# Editing an antibody Fv against a UPF0033 domain-containing protein

A loop cysteine, followed directly by a proline that begins a helix, marks the site studied on this UPF0033 domain-containing protein from Pseudomonadota. Around it lies a hydrophobic surface bordered by charged residues.

Target sequence: MSDNEQDISVIGSSCPVPLIKLSQAVAEMAQGETLTITGDDPIFEVGVRDFCEANGHEILDVKVHAGGRIEIHIKV

Starting Fv: VH: EVQLQQPGPVLVKPGASVRMSCKASGYTFTYYAMNWVKQSHGKSLEWIGIIGSRSGVTKYNQKFKGKATLTVDTSSSTAYMELNSLTSEDSAVYYCTRAKFGYRFSILMDYWGQGTSVTVSS VL: DVVLTQTPLSLPVNIGDQASISCKSTKSLVALGGIINLDWYLQKPGQSPQLLIYLVSVRASGVPDRFSGSGSGTDFTLKISRVEAEDLGVYYCFQNSGERTFGSGTKLEIK

Predicted starting complex, target first:
């Protein structure tokens, strides 16, 4: 039985909405589970990095896509 | 130490364009975003817009759409703002300021450049 | 549009006085999750603005405890319990409800 892997898109959403959604998703996850969140708000990556540091989550990877979309892979 | 370096005063003619820089040092440029703020007559402050340093994605105050263009050069850790079609209304001090999240998803302007004074003269 | 109106525009004080600055918003600043992104900045003469208070009442790092913020909804107040010479300058409230706007400014100056 694999852990849930979540893939959350917040493209088109302005902060803080992406971070609220990330927080809600993480609240239902066990430690060691992973998720991917993708956004394009100008302060999106800043927010995800700050959230992860404040809550002890690890950023595993950051991918930059066309159109300014940033995909971040997180271990809770 | 975090620093945002902006050029000194510029004098420009109406109808021209000006492009000003904001050179960042003392932090990982691509991890943050950059705001730009206009200060008219040394007191009135207006938020112009924000740009993601990695993505280059922008969001503008509606008042400044078509007037201001924000860009970044990640290789030089520099943010830029261009103002077009200058009029006397554009004479102001223009600040760059780093965007940071604070407690509980608050969005702060924690470090400011010294400002670039733009004077549009006929 | 969200407009922030500060009163007074000019606040003459003596050193040691208490000072109180009002910031009123045309719309409620309560966002998702009950968060109020209302900040205070000080611009000392000849300087760039500096952050004093965020989230209505949280002092930024290094800001003396004589500065306090309060308020809710549309009405916000910055108080300085005992004004010092280094506190002189122009105070701005700032809000980020998606739209980002500064208040009109309040100049704190010596009588």
């Amino acid at each position: 039985m694999s852990d849930n892997e979540q893939d959350i898109s917040v493209i088109g959403s302005s902060c803080p909405v992406p971070l609220i959604k990330l927080s809600q998703a993480v609240a239902e996850m066990a430690q060691g589970e992973t998720l991917t969140i993708t956004g394009d708000d100008p302060i999106f990556e800043v927010g995800v990095r700050d959230f992860c540091e404040a809550n002890g989550h690890e950023i595993l990877d950051v991918k930059v896509h066309a159109g300014g979309r940033i995909e971040i892979h997180i271990k809770v | 130490e975090v620093q945002l370096q902006q050029p000194g005063p510029v004098l420009v003619k109406p109808g021209a364009s000006v492009r000003m820089s904001c050179k960042a040092s003392g932090y990982t440029f691509t991890y943050y975003a950059m705001n730009w703020v206009k200060q008219s007559h040394g007191k009135s402050l207006e938020w112009i817009g924000i740009i993601g340093s990695r993505s280059g994605v922008t969001k503008y105050n509606q008042k400044f759409k078509g007037k201001a263009t924000l860009t970044v050069d990640t290789s030089s850790s520099t943010a830029y703002m261009e103002l077009n079609s200058l009029t006397s209304e554009d004479s102001a001090v223009y600040y760059c300021t780093r965007a940071k999240f604070g407690y509980r998803f608050s969005i702060l302007m924690d470090y400011w450049g010294q400002g670039t004074s733009v004077t549009v003269s006929s | 549009d969200v407009v922030l109106t500060q009163t007074p525009l000019s606040l003459p004080v003596n050193i040691g006085d208490q000072a109180s600055i009002s910031c009123k918003s045309t719309k409620s600043l309560v966002a998702l999750g009950g968060i109020i992104n209302l900040d205070w900045y000080l611009q000392k003469p000849g300087q760039s603005p500096q952050l004093l208070i965020y989230l209505v009442s949280v002092r930024a790092s290094g800001v003396p405890d004589r500065f306090s913020g309060s308020g809710s909804g549309t009405d916000f107040t910055l108080k300085i319990s005992r004004v010092e010479a280094e506190d002189l300058g122009v105070y701005y409230c700032f809000q980020n409800s998606g739209e980002r706007t500064f208040g009109s400014g309040t100049k704190l100056e010596i009588k």

All structures here are models, and every effect on binding is computed from them rather than measured. Numbering runs sequentially along each chain. Binder residues are labelled heavy or light.

Initially, heavy F101, F105 and I107 of CDR-H3 cover the patch around target C15, L19, I43 and F51. CDR-H2 lies against target P42 and E45, while CDR-L1 reaches target I20.

## Heavy S55N

Heavy S55N, in CDR-H2, is predicted to improve binding. Serine rests against target I70. Asparagine keeps that contact and also reaches target G68, forming a hydrogen bond to its backbone. The longer reach of the amide plausibly explains the gain, and this variant becomes the running best.

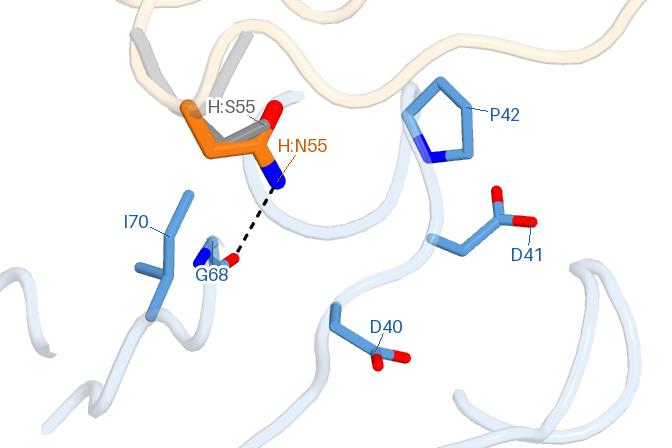
Heavy S55N near target P42, G68 and I70, with the old side chain in gray, the new one in orange and target residues in blue. Only one of the repeated predictions is pictured each time, with dashes for its possible hydrogen bonds; the description keeps to bonds found in a majority of the models.

## Heavy K59R

Computed binding holds level with heavy K59R. The CDR-H2 lysine hydrogen-bonds to target S14, pairs with D41 and lies against P42. Arginine preserves these interactions and adds a salt bridge to target D40, but lost packing at heavy Y31, Y32 and R54 may offset it. Lysine stays.

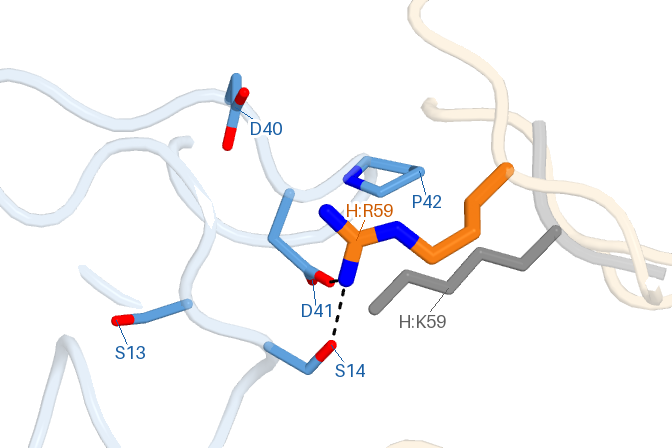
Heavy K59R beside target S14, D40, D41 and P42.

## Heavy K100N

Heavy K100N, in CDR-H3, brings neither a predicted gain nor a loss. Lysine only grazes target V46 and D50, and asparagine makes no lasting contact. The positive charge appears to contribute little, and the edit is not kept.

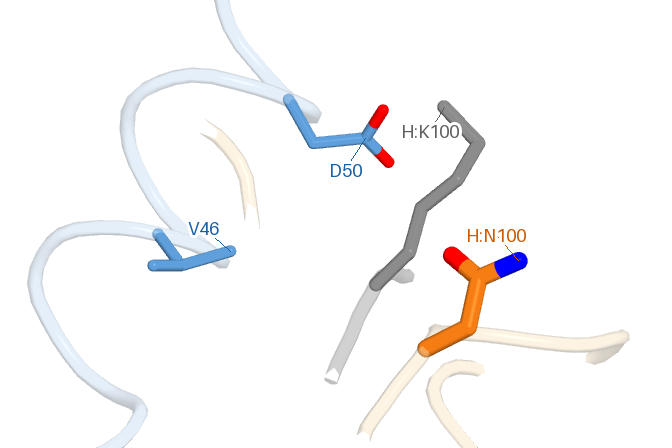
Heavy K100N with target V46 and D50.

## Heavy R54V

The heavy R54V variant is inferior by the score. Arginine extends from CDR-H2 along target V62, V64 and I70 and forms a salt bridge with E45, whereas valine hardly reaches E45. Heavy N55 also loses its bond to target G68. Length and charge seem to be worth any repulsion from nearby target R49, so arginine remains.

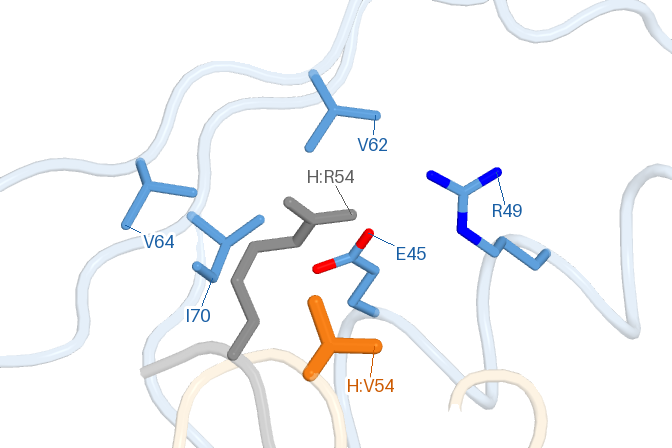
Heavy R54V among target E45, R49, V62, V64 and I70.

## Heavy Y31H

With heavy Y31H, in CDR-H1, computed binding goes up. Tyrosine leans on target R49 and makes a backbone hydrogen bond with V46, while histidine merely brushes V46. These local changes do not explain the gain.

Elsewhere, heavy I107 meets target C15, light L32 reaches target K21 and light I35 reaches target I20, although heavy Y32 and R54 lose some packing. The Fv may therefore settle differently on the site. The edit joins heavy S55N in the running best.

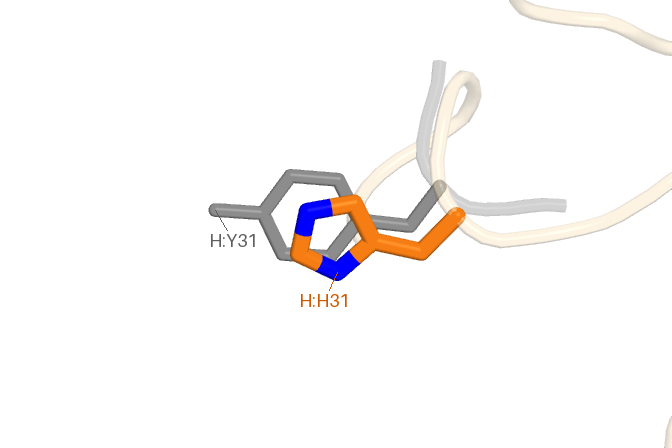
Heavy Y31H, with the old binder superposed on the new pose and no target residue near enough to draw.

## Heavy F105M

Heavy F105M is predicted to impair binding. The CDR-H3 phenylalanine spans target L19, I20, S23 and F51, of which methionine retains L19 and F51. A flexible chain probably covers this helical surface less well than a broad ring, and the edit is discarded.

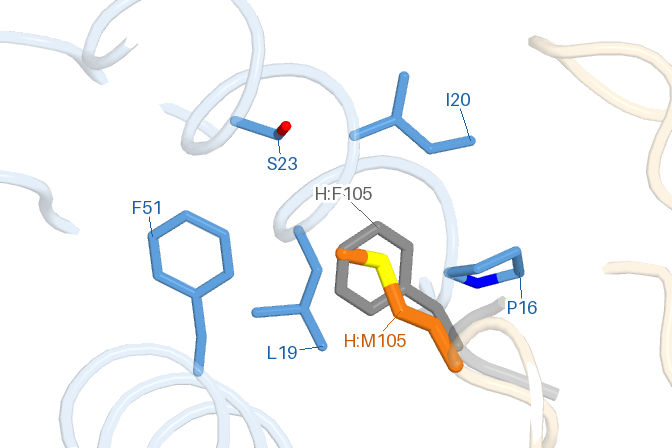
Heavy F105M against target L19, I20, S23 and F51.

## Heavy V57I

By the model, the heavy V57I variant is about as likely to bind as the running best. The CDR-H2 valine sits against target P42 and G68, and isoleucine extends the contact to I70. The extra carbon seems to fit without adding much, so valine is retained.

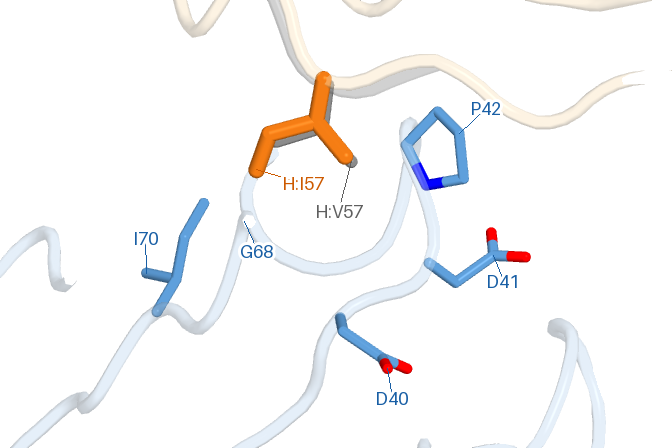
Heavy V57I beside target P42, G68 and I70.

## Heavy V57F

Heavy V57F gives a predicted loss. Phenylalanine keeps target G68 and reaches V64 and I70, but gives up valine's contact with P42. The ring is probably too bulky for the space beside that proline, and it is not carried forward.

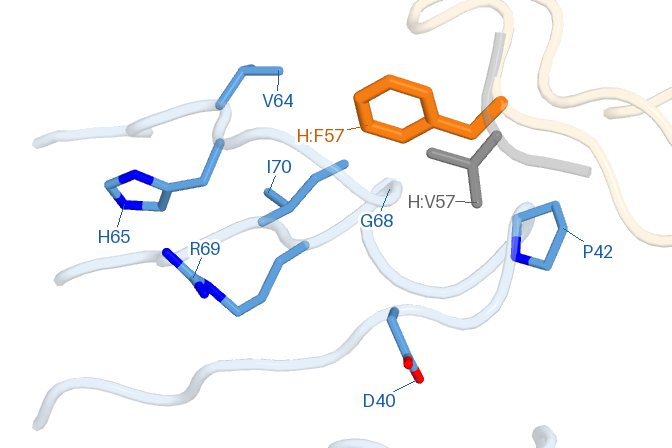
Heavy V57F with target P42, V64, G68 and I70.

## Heavy F105P and heavy I107L

Computed binding goes down when heavy F105P and heavy I107L are combined in CDR-H3. Proline touches target P16 and L19 but abandons I20, S23 and F51. Leucine keeps target I43 and loses C15. Removing the aromatic ring is a plausible cause, although this variant alone cannot separate the edits. The pair is set aside.

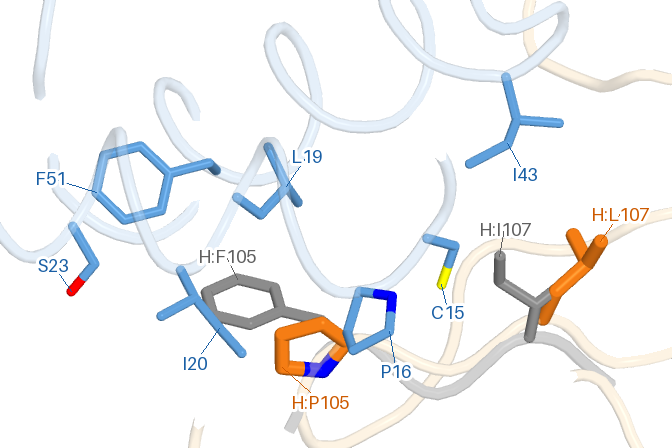
Heavy F105P and I107L near target C15, P16, L19, I43 and F51.

## Light G98H

Light G98H, in CDR-L3, leaves predicted binding essentially unchanged. Glycine has only a glancing contact with target S14, and histidine finds no stable partner. The position appears peripheral, and glycine stays.

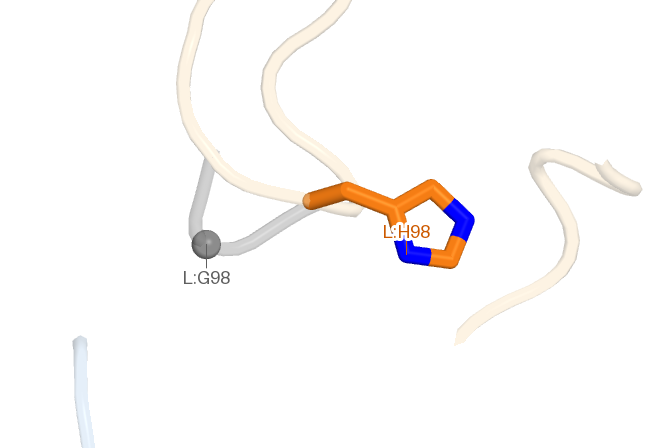
Light G98H, with the old binder overlaid on the new pose and no target residue within drawing range.

## Heavy V57W

Heavy V57W produces a large predicted loss and is rejected. Where valine contacts target P42 and G68, tryptophan lies against G67 and G68. The series suggests a size limit: valine and isoleucine stay on target P42, whereas both aromatic residues leave it, and the larger fares worse.

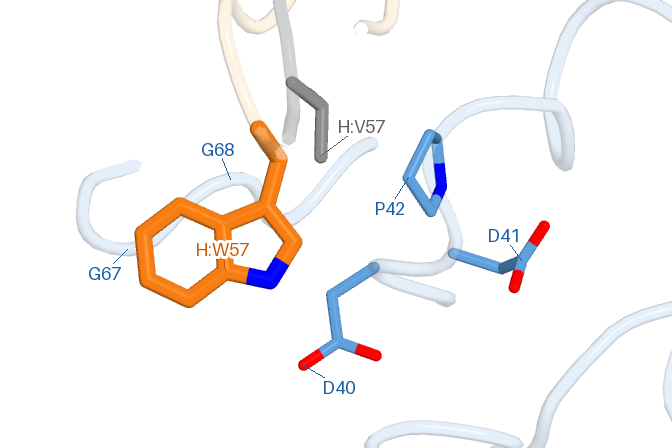
Heavy V57W near target P42, G67 and G68.

## Light I35L and light N37P

Together, light I35L and light N37P are roughly neutral by the score. In CDR-L1, isoleucine contacts target I20 and asparagine skims P16, but neither replacement engages the target steadily. A new hydrogen bond from heavy H31 to target R49 may help compensate. The running best is unchanged.

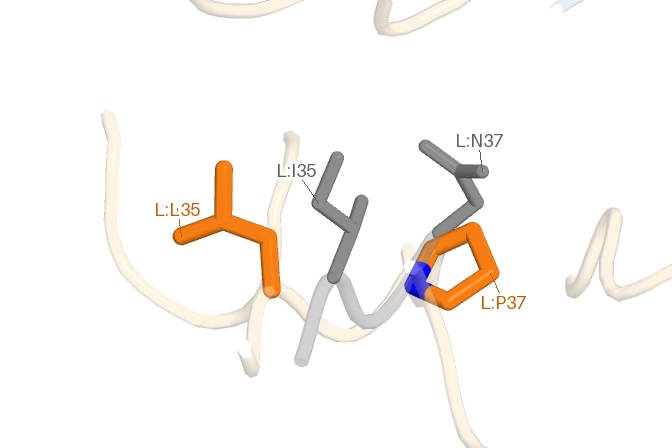
Light I35L and N37P, with the old binder placed on the new pose and no target residue close enough to show.

## Heavy Y32F and light L32T

Pairing heavy Y32F with light L32T makes little difference to computed binding. In CDR-H1, phenylalanine settles against target V46, which tyrosine only grazes. In CDR-L1, threonine loses leucine's contacts with target V17, I20 and K21. The effects may cancel or may both be small, and neither edit is kept.

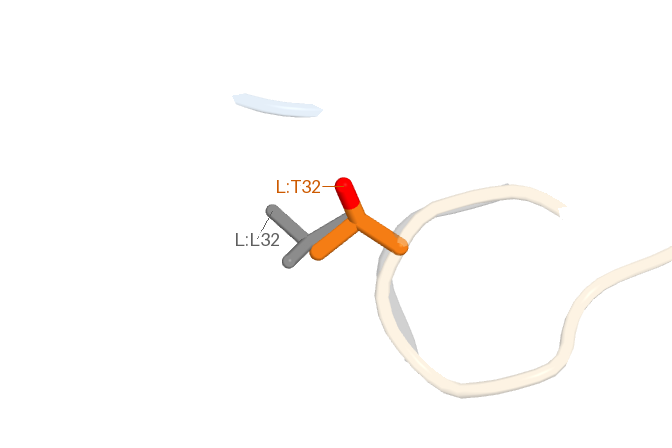
Light L32T, with the old binder superposed on the new pose and no target residue near enough to appear.

## Heavy N55R

Heavy N55R is predicted to leave binding about the same. In the current running best, asparagine makes only marginal contact with target P42, E45 and I70. Arginine forms a salt bridge with target E45 and touches V64, but also approaches the positive R49. Attraction and repulsion may balance, and asparagine remains.

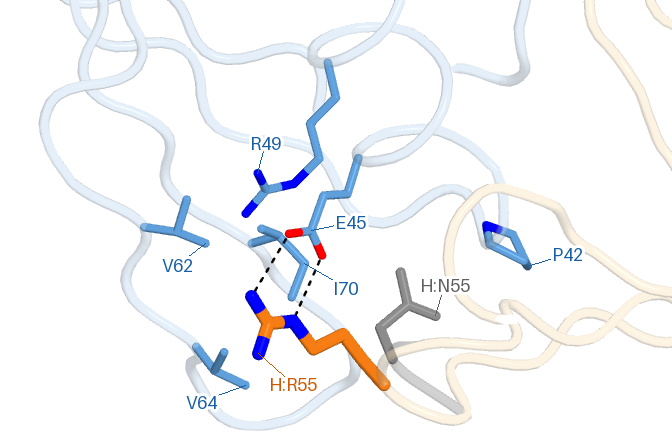
Heavy N55R among target E45, R49 and V64.

## Heavy F105L

The heavy F105L variant is less likely to bind, by the model. Leucine contacts target P16 and L19 but lacks the ring's reach to I20, S23 and F51. As with methionine, hydrophobic character alone seems insufficient here, and phenylalanine stays.

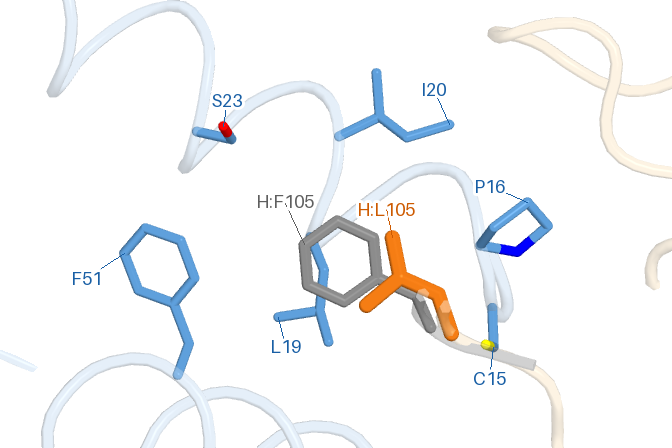
Heavy F105L with target P16, L19, I20, S23 and F51.

## Heavy I107L

On its own, heavy I107L is superior by the score and enters the running best. Both isomers contact target C15 and I43, so the local contacts offer no clear explanation. Elsewhere, heavy N55 gains target I70 and light I35 gains target P16, while heavy A33 leaves target I43 and heavy K59 loses its bond to target S14. The result points to heavy F105P as the harmful member of the earlier pair.

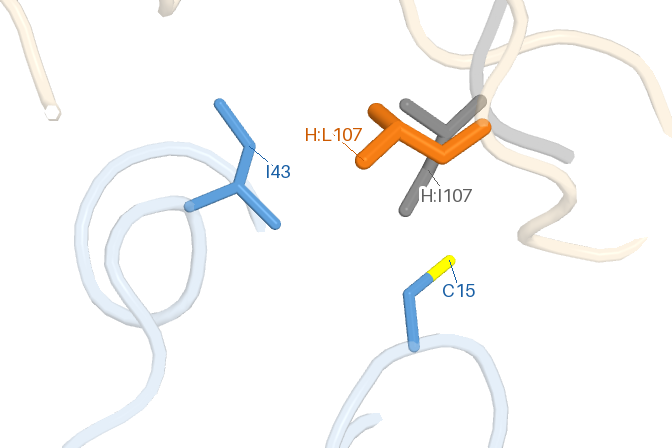
Heavy I107L against target C15 and I43.

## Heavy G52D and heavy L107T

Heavy G52D with heavy L107T yields a predicted gain, and both edits are carried forward. In CDR-H2, a glycine that scarcely meets target P42 becomes an aspartate close to the like-charged E45. In CDR-H3, threonine keeps target C15 but loses I43.

Neither change looks favorable locally. However, heavy R54 regains its salt bridge to target E45 and light A31 meets target P16, so a wider adjustment may be responsible. Neither edit can be credited separately.

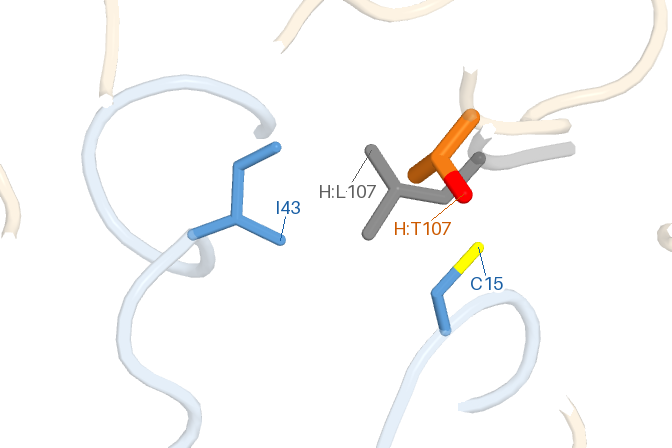
Heavy L107T beside target C15 and I43.

## Heavy F101L and heavy S106R

Computed binding goes down sharply with heavy F101L and heavy S106R. Beforehand, the CDR-H3 phenylalanine nestles among target L19, I43, V46 and G47, and the serine lightly touches C15. The variant cannot be placed reliably on the target, so its contacts are unknown. Losing a central ring, adding a bulky charge near a hydrophobic patch, or both could be responsible. Both edits are dropped.

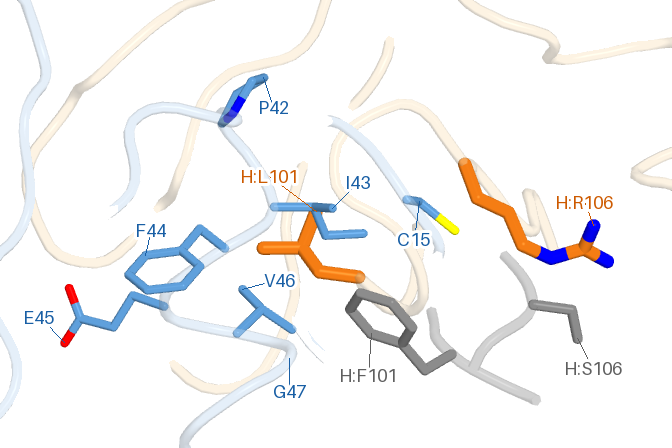
Heavy F101L and S106R, laid onto the earlier design's pose near target C15, I43, V46 and G47.

## The final design and what the target favors

The best design overall carries heavy Y31H, G52D, S55N and I107T. It is far superior to the starting Fv by the score, and its interface is modelled with confidence.

Final Fv: VH: EVQLQQPGPVLVKPGASVRMSCKASGYTFTHYAMNWVKQSHGKSLEWIGIIDSRNGVTKYNQKFKGKATLTVDTSSSTAYMELNSLTSEDSAVYYCTRAKFGYRFSTLMDYWGQGTSVTVSS VL: DVVLTQTPLSLPVNIGDQASISCKSTKSLVALGGIINLDWYLQKPGQSPQLLIYLVSVRASGVPDRFSGSGSGTDFTLKISRVEAEDLGVYYCFQNSGERTFGSGTKLEIK

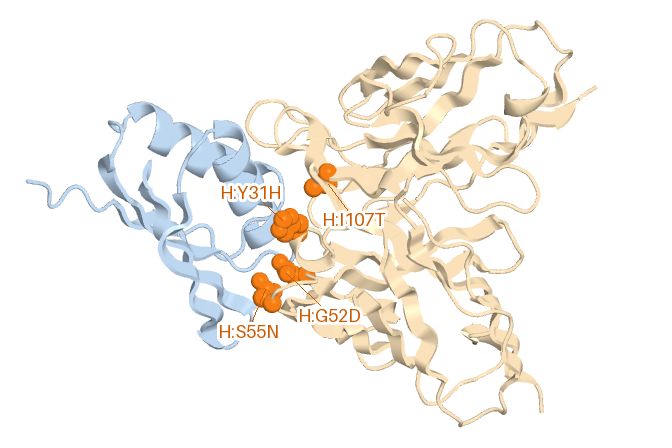
The final complex, with the target in pale blue, the binder in pale orange and side chains that differ from the start as orange spheres.

The predictions favor aromatic coverage of the target's hydrophobic helices. Phenylalanine at heavy 105 outperforms the aliphatic replacements tried, and heavy F101 is best preserved, although it is only tested alongside another edit. Beside target C15, heavy 107 suits leucine, or threonine when accompanied by heavy D52.

In CDR-H2, the models prefer arginine at heavy 54 facing target E45, and a compact, branched hydrophobic residue at heavy 57 against target P42. Asparagine is favored over serine at heavy 55, where it ultimately hydrogen-bonds to target E45. In CDR-H1, histidine is preferred to tyrosine at heavy 31 for reasons that remain unclear.

The light-chain edits and added salt bridges tried bring no clear predicted benefit. The changes the predictions disfavor are aromatic bulk at heavy 57, a short uncharged residue such as valine at heavy 54, removal of the ring at heavy 105, and heavy F101L combined with S106R.